A minibinder against an RNase III domain-containing protein from Penicillium

Target sequence: MEELQDRLGYHFNSTPLLEEALHPAGTRPLQGNKRLALVGDSVLSTSLLDEWYDTEDGDHILRKNACNKHLSCKGEACELDDFITGQPAQKGEITNGTRATTVEAILGAVWIDSGKNIHAVDRVKANLGIDR

Starting binder, 81 residues: SKEEIQEEIDEIDDIFDMIYLDIFKLLLMILVSLELIKQRSKKLKKKAEKLIKPVQKIVKILFKIEETFMKVIKKLRKKNQ

Backbone model:
């Protein structure tokens, strides 16, 4: 947990939020970490569009950096699979969708834990390489 | 038939999930945008603050609607067994 927070560049005040973000259990849209993922998707989308307002490339940046494949790739590079919990009987591979959802849930957890500090989210986004 | 009813229950569940998630994400992006306006614009800060609570209330209502919908779907599936 501390190693993961060091890689993210953010140390949680409420570690249960990070634990929730790392738990992708459930099939319903708002079960497991999916509520946090929806918050994180919304924050990421808004942050990327905010950058677009300052540049002409915003639509391209949003499509590239918010897609499930790209987010899963960044989560894999950060070695998130070792920290992802849930599916206790399942030892199969973590899917791109699950990894992408976990990345989004972490960003949502950072947004909430930081008291809606967009700079904290932007720092984690940068450490994950999402803005590139 | 039980199979036909089950398929209709699953279809309604899928349609609800699709629509619900789109609306929910739109409202959350509105909240994030209002929060950023509040933090960045001294001129618009108070107007953004006035809008945040009503939108948060709508989001909370959507949570309750989803919870109610799930209870109904669960009951329909049990009744069809």
């Amino acid at each position: 947990m501390e190693e993961l927070q060091d890689r993210l560049g953010y140390h949680f005040n409420s570690t249960p939020l990070l634990e929730e973000a790392l738990h992708p259990a459930g099939t319903r849209p708002l079960q497991g970490n999916k509520r946090l993922a929806l918050v994180g998707d919304s924050v990421l989308s808004t942050s990327l569009l905010d950058e677009w307002y300052d540049t002409e490339d915003g639509d391209h940046i949003l499509r590239k950096n918010a897609c499930n494949k790209h987010l899963s790739c960044k989560g894999e590079a950060c070695e998130l699979d070792d920290f992802i919990t849930g599916q206790p009987a399942q030892k199969g591979e973590i899917t791109n969708g699950t990894r992408a959802t976990t990345v989004e849930a972490i960003l949502g957890a950072v947004w909430i834990d930081s008291g809606k500090n967009i700079h904290a989210v932007d720092r984690v986004k940068a450490n994950l390489g999402i803005d590139r | 038939s039980k199979e036909e009813i089950q398929e209709e229950i699953d279809e309604i569940d899928d349609i609800f999930d699709m629509i619900y998630l789109d609306i929910f994400k739109l409202l959350l992006m509105i909240l994030v945008s209002l929060e950023l306006i509040k933090q960045r614009s001294k001129k618009l800060k108070k107007k953004a603050e006035k809008l945040i609570k009503p939108v948060q209330k709508i989001v909370k209502i959507l949570f309750k609607i989803e919870e109610t919908f799930m209870k109904v779907i669960k009951k329909l599936r049990k009744k069809n067994q």

The target site combines a loop carrying R28, P29 and L30, a helical face from R35 to D50, and a patch around W111, K116 and I118. The binder's first helix lies along all three, while its second meets the loop end. All structures here are predictions, and every binding outcome is computed from them rather than measured. Each design mutates the current lead, initially the starting binder, and is compared with it.

The first design changes Y to F at position 20 and V to I at position 32. Y20 rests on the target's L30, and V32 on its V43, T46 and W111. The pair gives a predicted gain and becomes the current lead. F20 has no steady contact, while I32 adds the target's S42 and may fill that hollow better, though neither mutation is tested alone. The binder's K25 gains a hydrogen bond to target S45, while its D13 and D17 lose salt bridges to target R28.

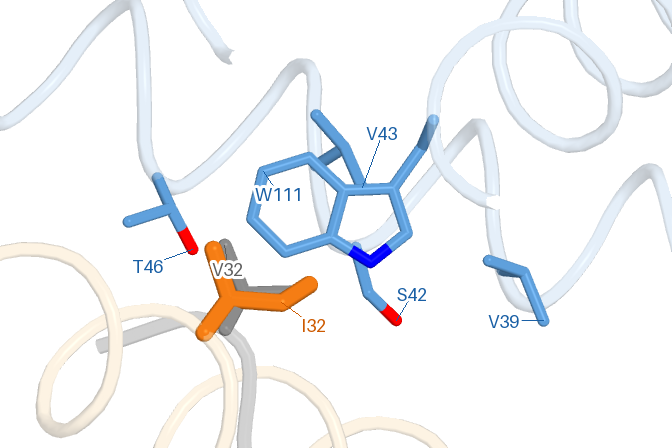
V to I at position 32, with the old side chain gray, the new one orange, and target S42, V43, T46 and W111 blue. Each close-up shows one of several predicted models, with close polar atoms joined by dashes; only those that persist from model to model count as bonds in the text.

Next come S to K at position 33 and Q to R at position 39. S33 grazes the target's T46, and Q39 hydrogen-bonds to the backbone of target K116. The predicted loss is large, with no reliable placement of the binder. Added positive charge near K116 could be responsible, but so could the longer residue at 33.

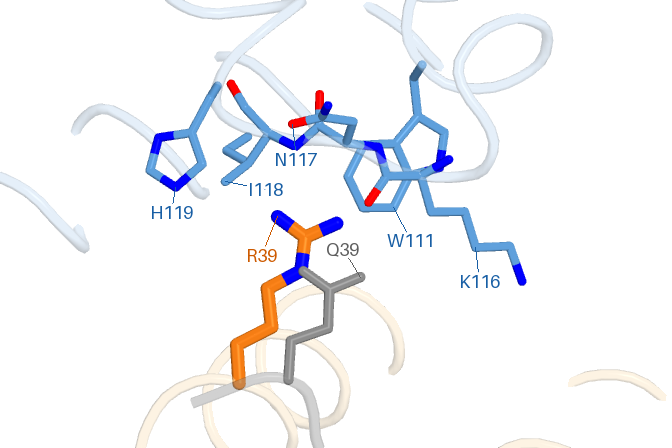
Q to R at position 39, overlaid on the earlier design's pose, near target K116, N117 and I118.

L to I at position 36 alters a side chain that leans on the target's I118. A large predicted loss follows, and the complex cannot be modelled with confidence. Isoleucine is just as greasy but branches closer to the backbone, so shape probably matters here.

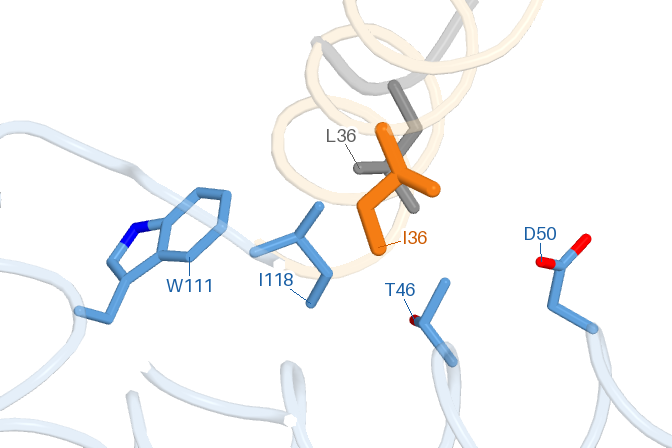
L to I at position 36, near target T46, W111 and I118.

F to A at position 24 removes a ring that lies against the target's L38. This brings a large predicted gain and becomes the current lead. A24 still touches L38, and the binder's D13, D17 and E66 now form salt bridges with target R28. The ring may have kept the binder from settling against the loop.

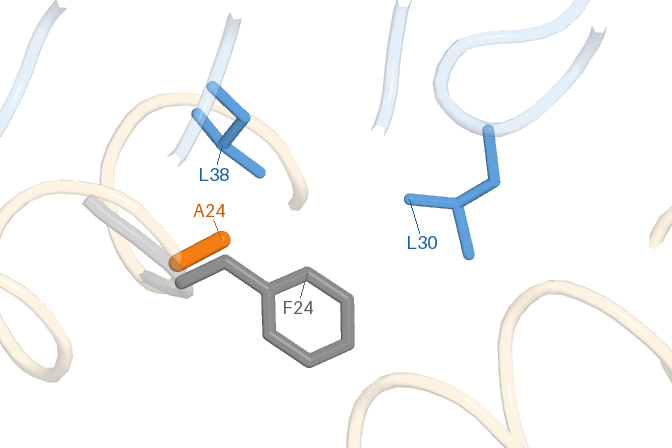
F to A at position 24, beside target L30 and L38.

E to Q at position 35 neutralizes a residue lying against the target's W111 and K116. The result is a predicted loss. Q35 keeps those neighbors, but the distant salt bridges to target R28 disappear. Negative charge near K116 may help hold the whole binder in position.

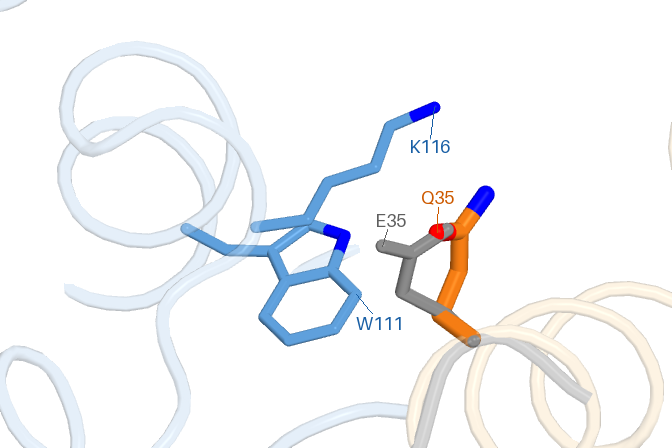
E to Q at position 35, beside target W111 and K116.

S to T at position 33 enlarges a residue that only brushes the target's T46. Predicted binding is essentially unchanged, so the current lead stays. T33 touches T46 just as lightly, suggesting that the extra methyl finds little to do.

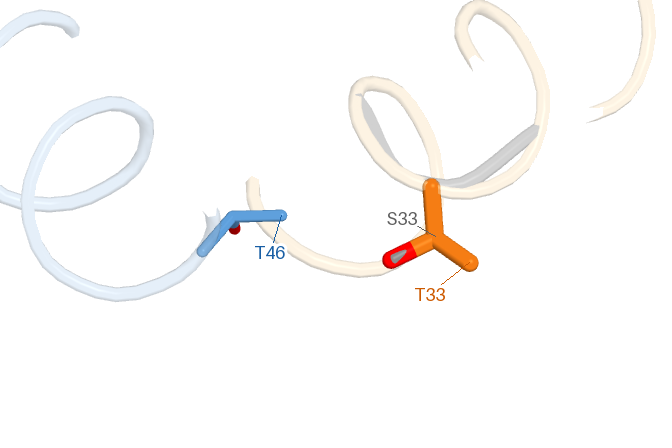
S to T at position 33, beside target T46.

Another design pairs K to T at position 25 with E to T at position 67. K25 makes a salt bridge with the target's D41 and a hydrogen bond to its S45; E67 has no lasting contact. Together they cause a large predicted loss. T25 only skims target L38, D41 and S42, and T67 stays clear. Losing the lysine's reach and charge is the likelier cause.

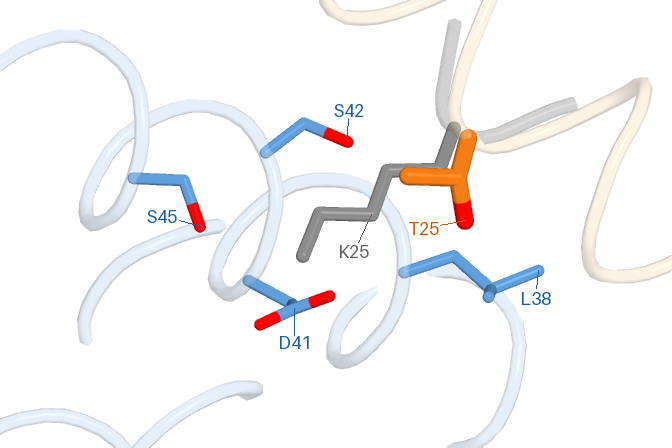
K to T at position 25, near target L38, D41, S42 and S45.

V to I at position 72 concerns a second-helix residue with no steady target contact. The prediction hardly moves, and the mutation is dropped. I72 also stays off the interface, which probably explains it.

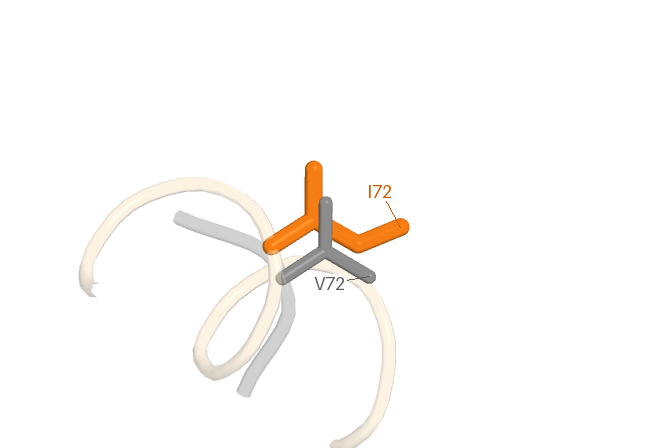
V to I at position 72, with no target residue near enough to draw.

L to A at position 28 comes with Q to K at position 39. L28 sits on the target's L38 and V39, while Q39 bonds to its K116 backbone. There is a large predicted loss, and no dependable pose emerges. Lost hydrophobic packing could explain it, as could placing a positive residue at 39 again.

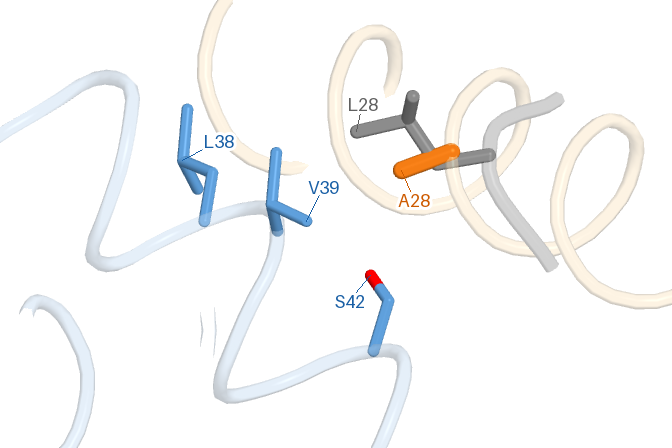
L to A at position 28, near target L38, V39 and S42.

The next mutations are D to E at position 17 and F to Y at position 63. D17 pairs with the target's R28 and touches P29; F63 contacts its L30, R35 and L38. A predicted gain makes this the current lead. E17 keeps only P29, Y63 keeps L30 and R35, and the binder's R77 moves near the like-charged R28. These contacts do not explain the gain, and neither mutation can be credited alone.

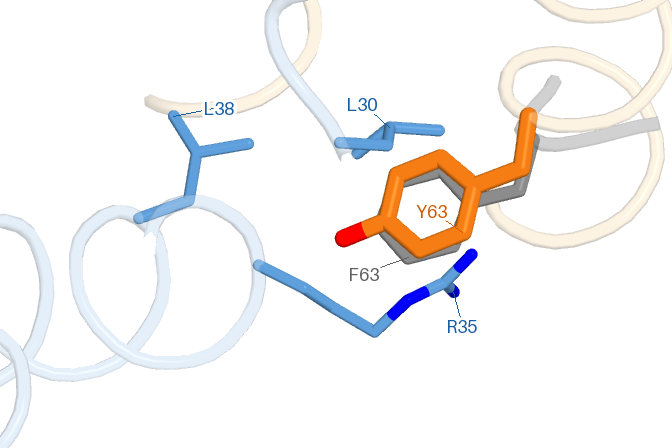
F to Y at position 63, near target L30, R35 and L38.

M to T at position 29 is combined with F to D at position 69. M29 lies across the target's S42 and S45, and F69 brushes its R28. The design shows a large predicted loss. T29 only grazes target S42 and T46, and D69 makes no steady contact. The binder's D13, E17 and F20 lose contacts with target R28 and P29, and new salt bridges to target K34 and R35 do not compensate. Either smaller side chain might let the binder shift.

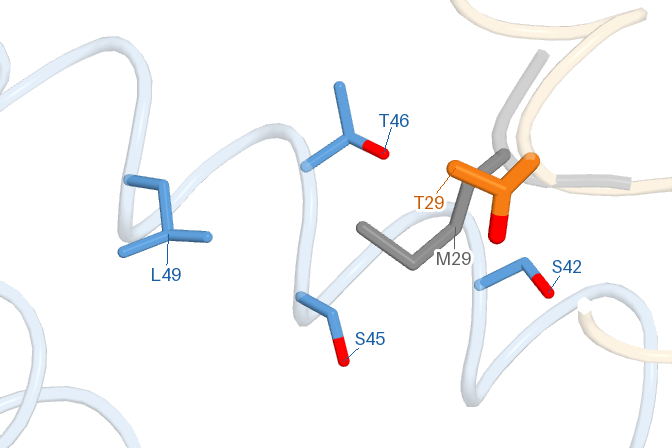
M to T at position 29, near target S42, S45, T46 and L49.

L to K at position 26 accompanies F to H at position 69. L26 has no regular target partner, while F69 lightly touches the target's R28. This pair yields a predicted loss. Neither new residue holds a target contact, although the binder's E67 gains a salt bridge to target R35. Both mutations replace hydrophobic side chains, which may unsettle the binder's own packing.

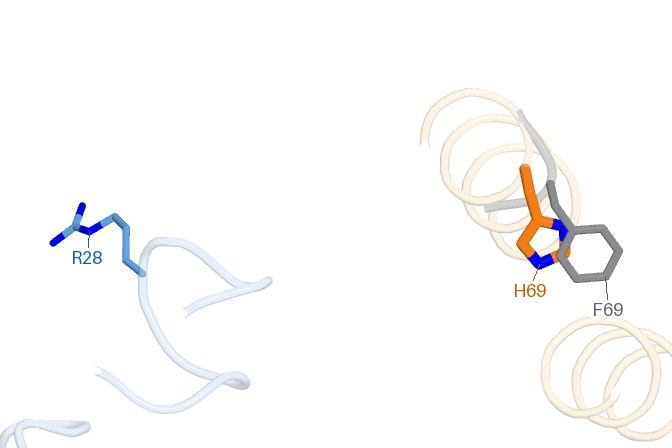
F to H at position 69, near target R28.

F to H at position 69 is then made alone, again replacing the ring that skims target R28. The predicted loss is large. H69 has no steady contact, and the binder's E67 again pairs with target R35, but its D13, E17 and F20 lose contacts with target R28 and P29. F69 may support that end of the interface indirectly, consistent with the aspartate design. Why adding K26 softens the loss is unclear.

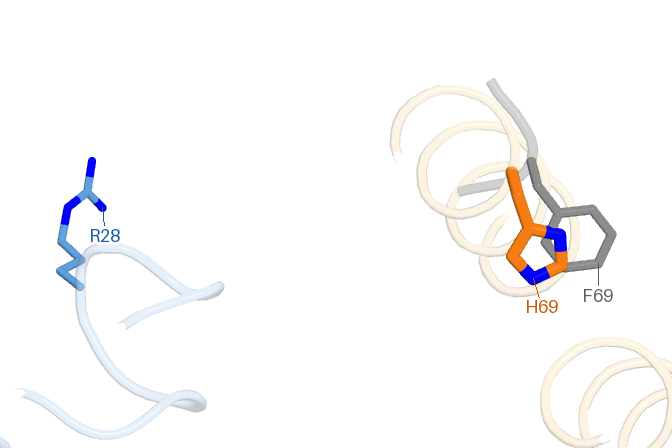
F to H at position 69 as a single mutation, near target R28.

K to E at position 47 is tried with M to W at position 70. K47 lies off the interface, and M70 rests on the target's R28. Predicted binding stays about level, and neither is kept. E47 finds no partner, W70 still rests on R28, and the binder's R77 moves away from that arginine. Either large side chain seems able to cover R28.

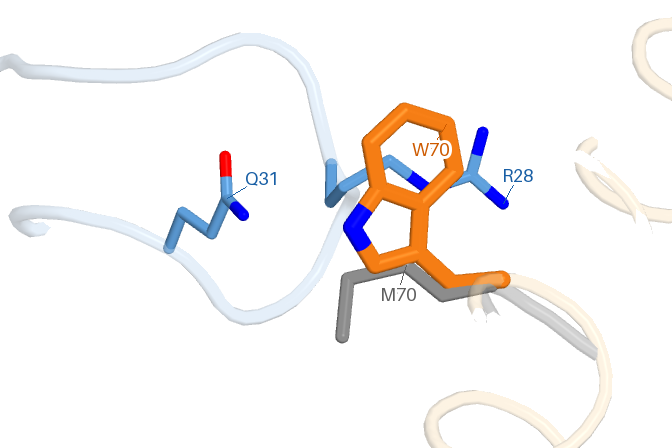
M to W at position 70, near target R28 and Q31.

E to K at position 8 reverses a charge that has no steady target partner. Neither a predicted gain nor a loss results, and the current lead remains. K8 is also out of contact, and a new salt bridge from binder E67 to target R35 apparently adds little.

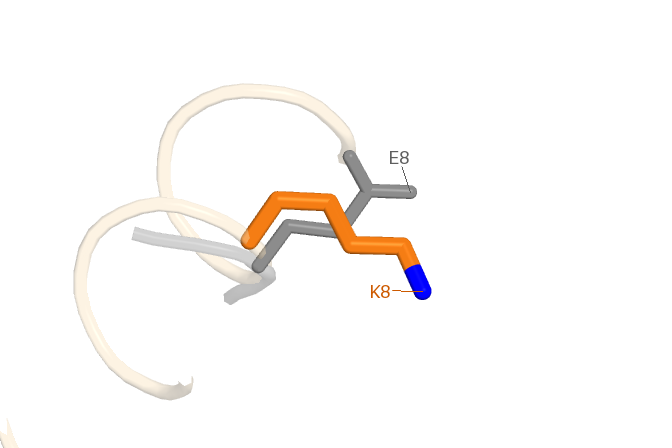
E to K at position 8, with no target residue within drawing range.

K to D at position 25 is joined by S to V at position 33. K25 bonds with the target's D41 and S45, and S33 grazes its T46. The outcome is a large predicted loss, with no trustworthy binding pose. D25 would probably repel D41, in keeping with the earlier loss when this lysine was replaced, though V33 may contribute.

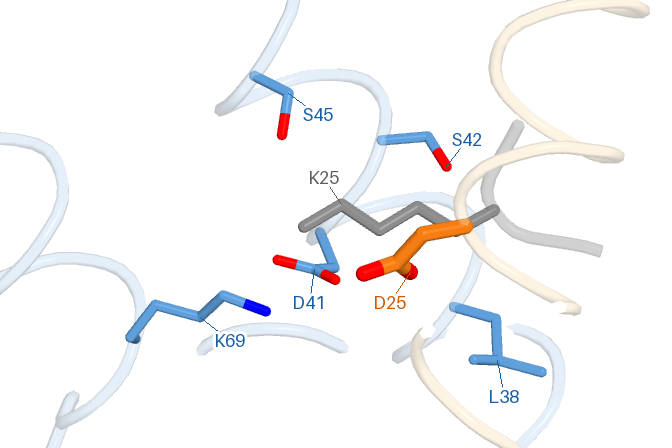
K to D at position 25, near target D41, S42 and S45.

E to K at position 8 is also combined with M to W at position 70; E8 is clear of the target, and M70 lies on its R28. The prediction is much the same as for the current lead, which stays. K8 remains unengaged, W70 covers R28, and the binder's R77 again moves away. Both mutations appear merely tolerated.

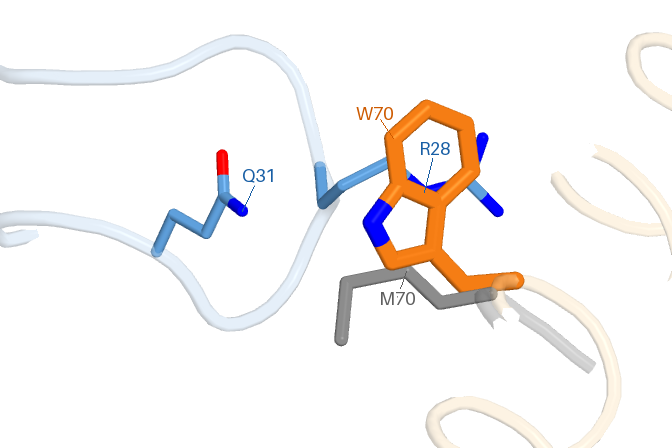
M to W at position 70 in this pairing, near target R28 and Q31.

The best design carries F20, I32, A24, E17 and Y63. It shows a large predicted gain over the start and has a confidently modelled interface.

Final sequence: SKEEIQEEIDEIDDIFEMIFLDIAKLLLMILISLELIKQRSKKLKKKAEKLIKPVQKIVKILYKIEETFMKVIKKLRKKNQ

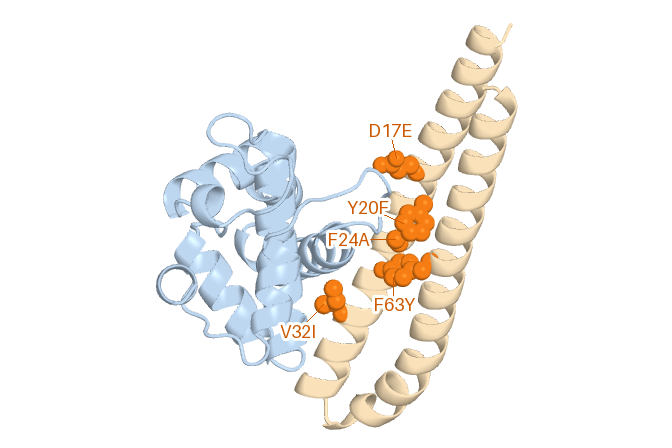
The final complex, with the target pale blue, the binder pale orange, and side chains changed from the start as orange spheres.

The predictions favor a first helix with well-fitted nonpolar side chains: L28 on the target's L38 and V39, M29 across its S42 and S45, I32 against its V43, T46 and W111, and leucine rather than isoleucine at 36 against its I118. Position 24 does better with alanine than with a ring. Among polar residues, they favor lysine at 25 for target D41 and S45, glutamate at 35 beside target K116, and glutamine at 39 for that residue's backbone. The binder's R40 also pairs with target D50, though it is never varied.

At the loop, the favored arrangement has the binder's D13 and E66 pairing with target R28, its F20 and Y63 covering target L30, and phenylalanine retained at 69. The predictions argue against polar replacements at 69 and, less directly because these mutations come in pairs, against short or acidic residues at 25, smaller ones at 28 or 29, and positive charge at 39.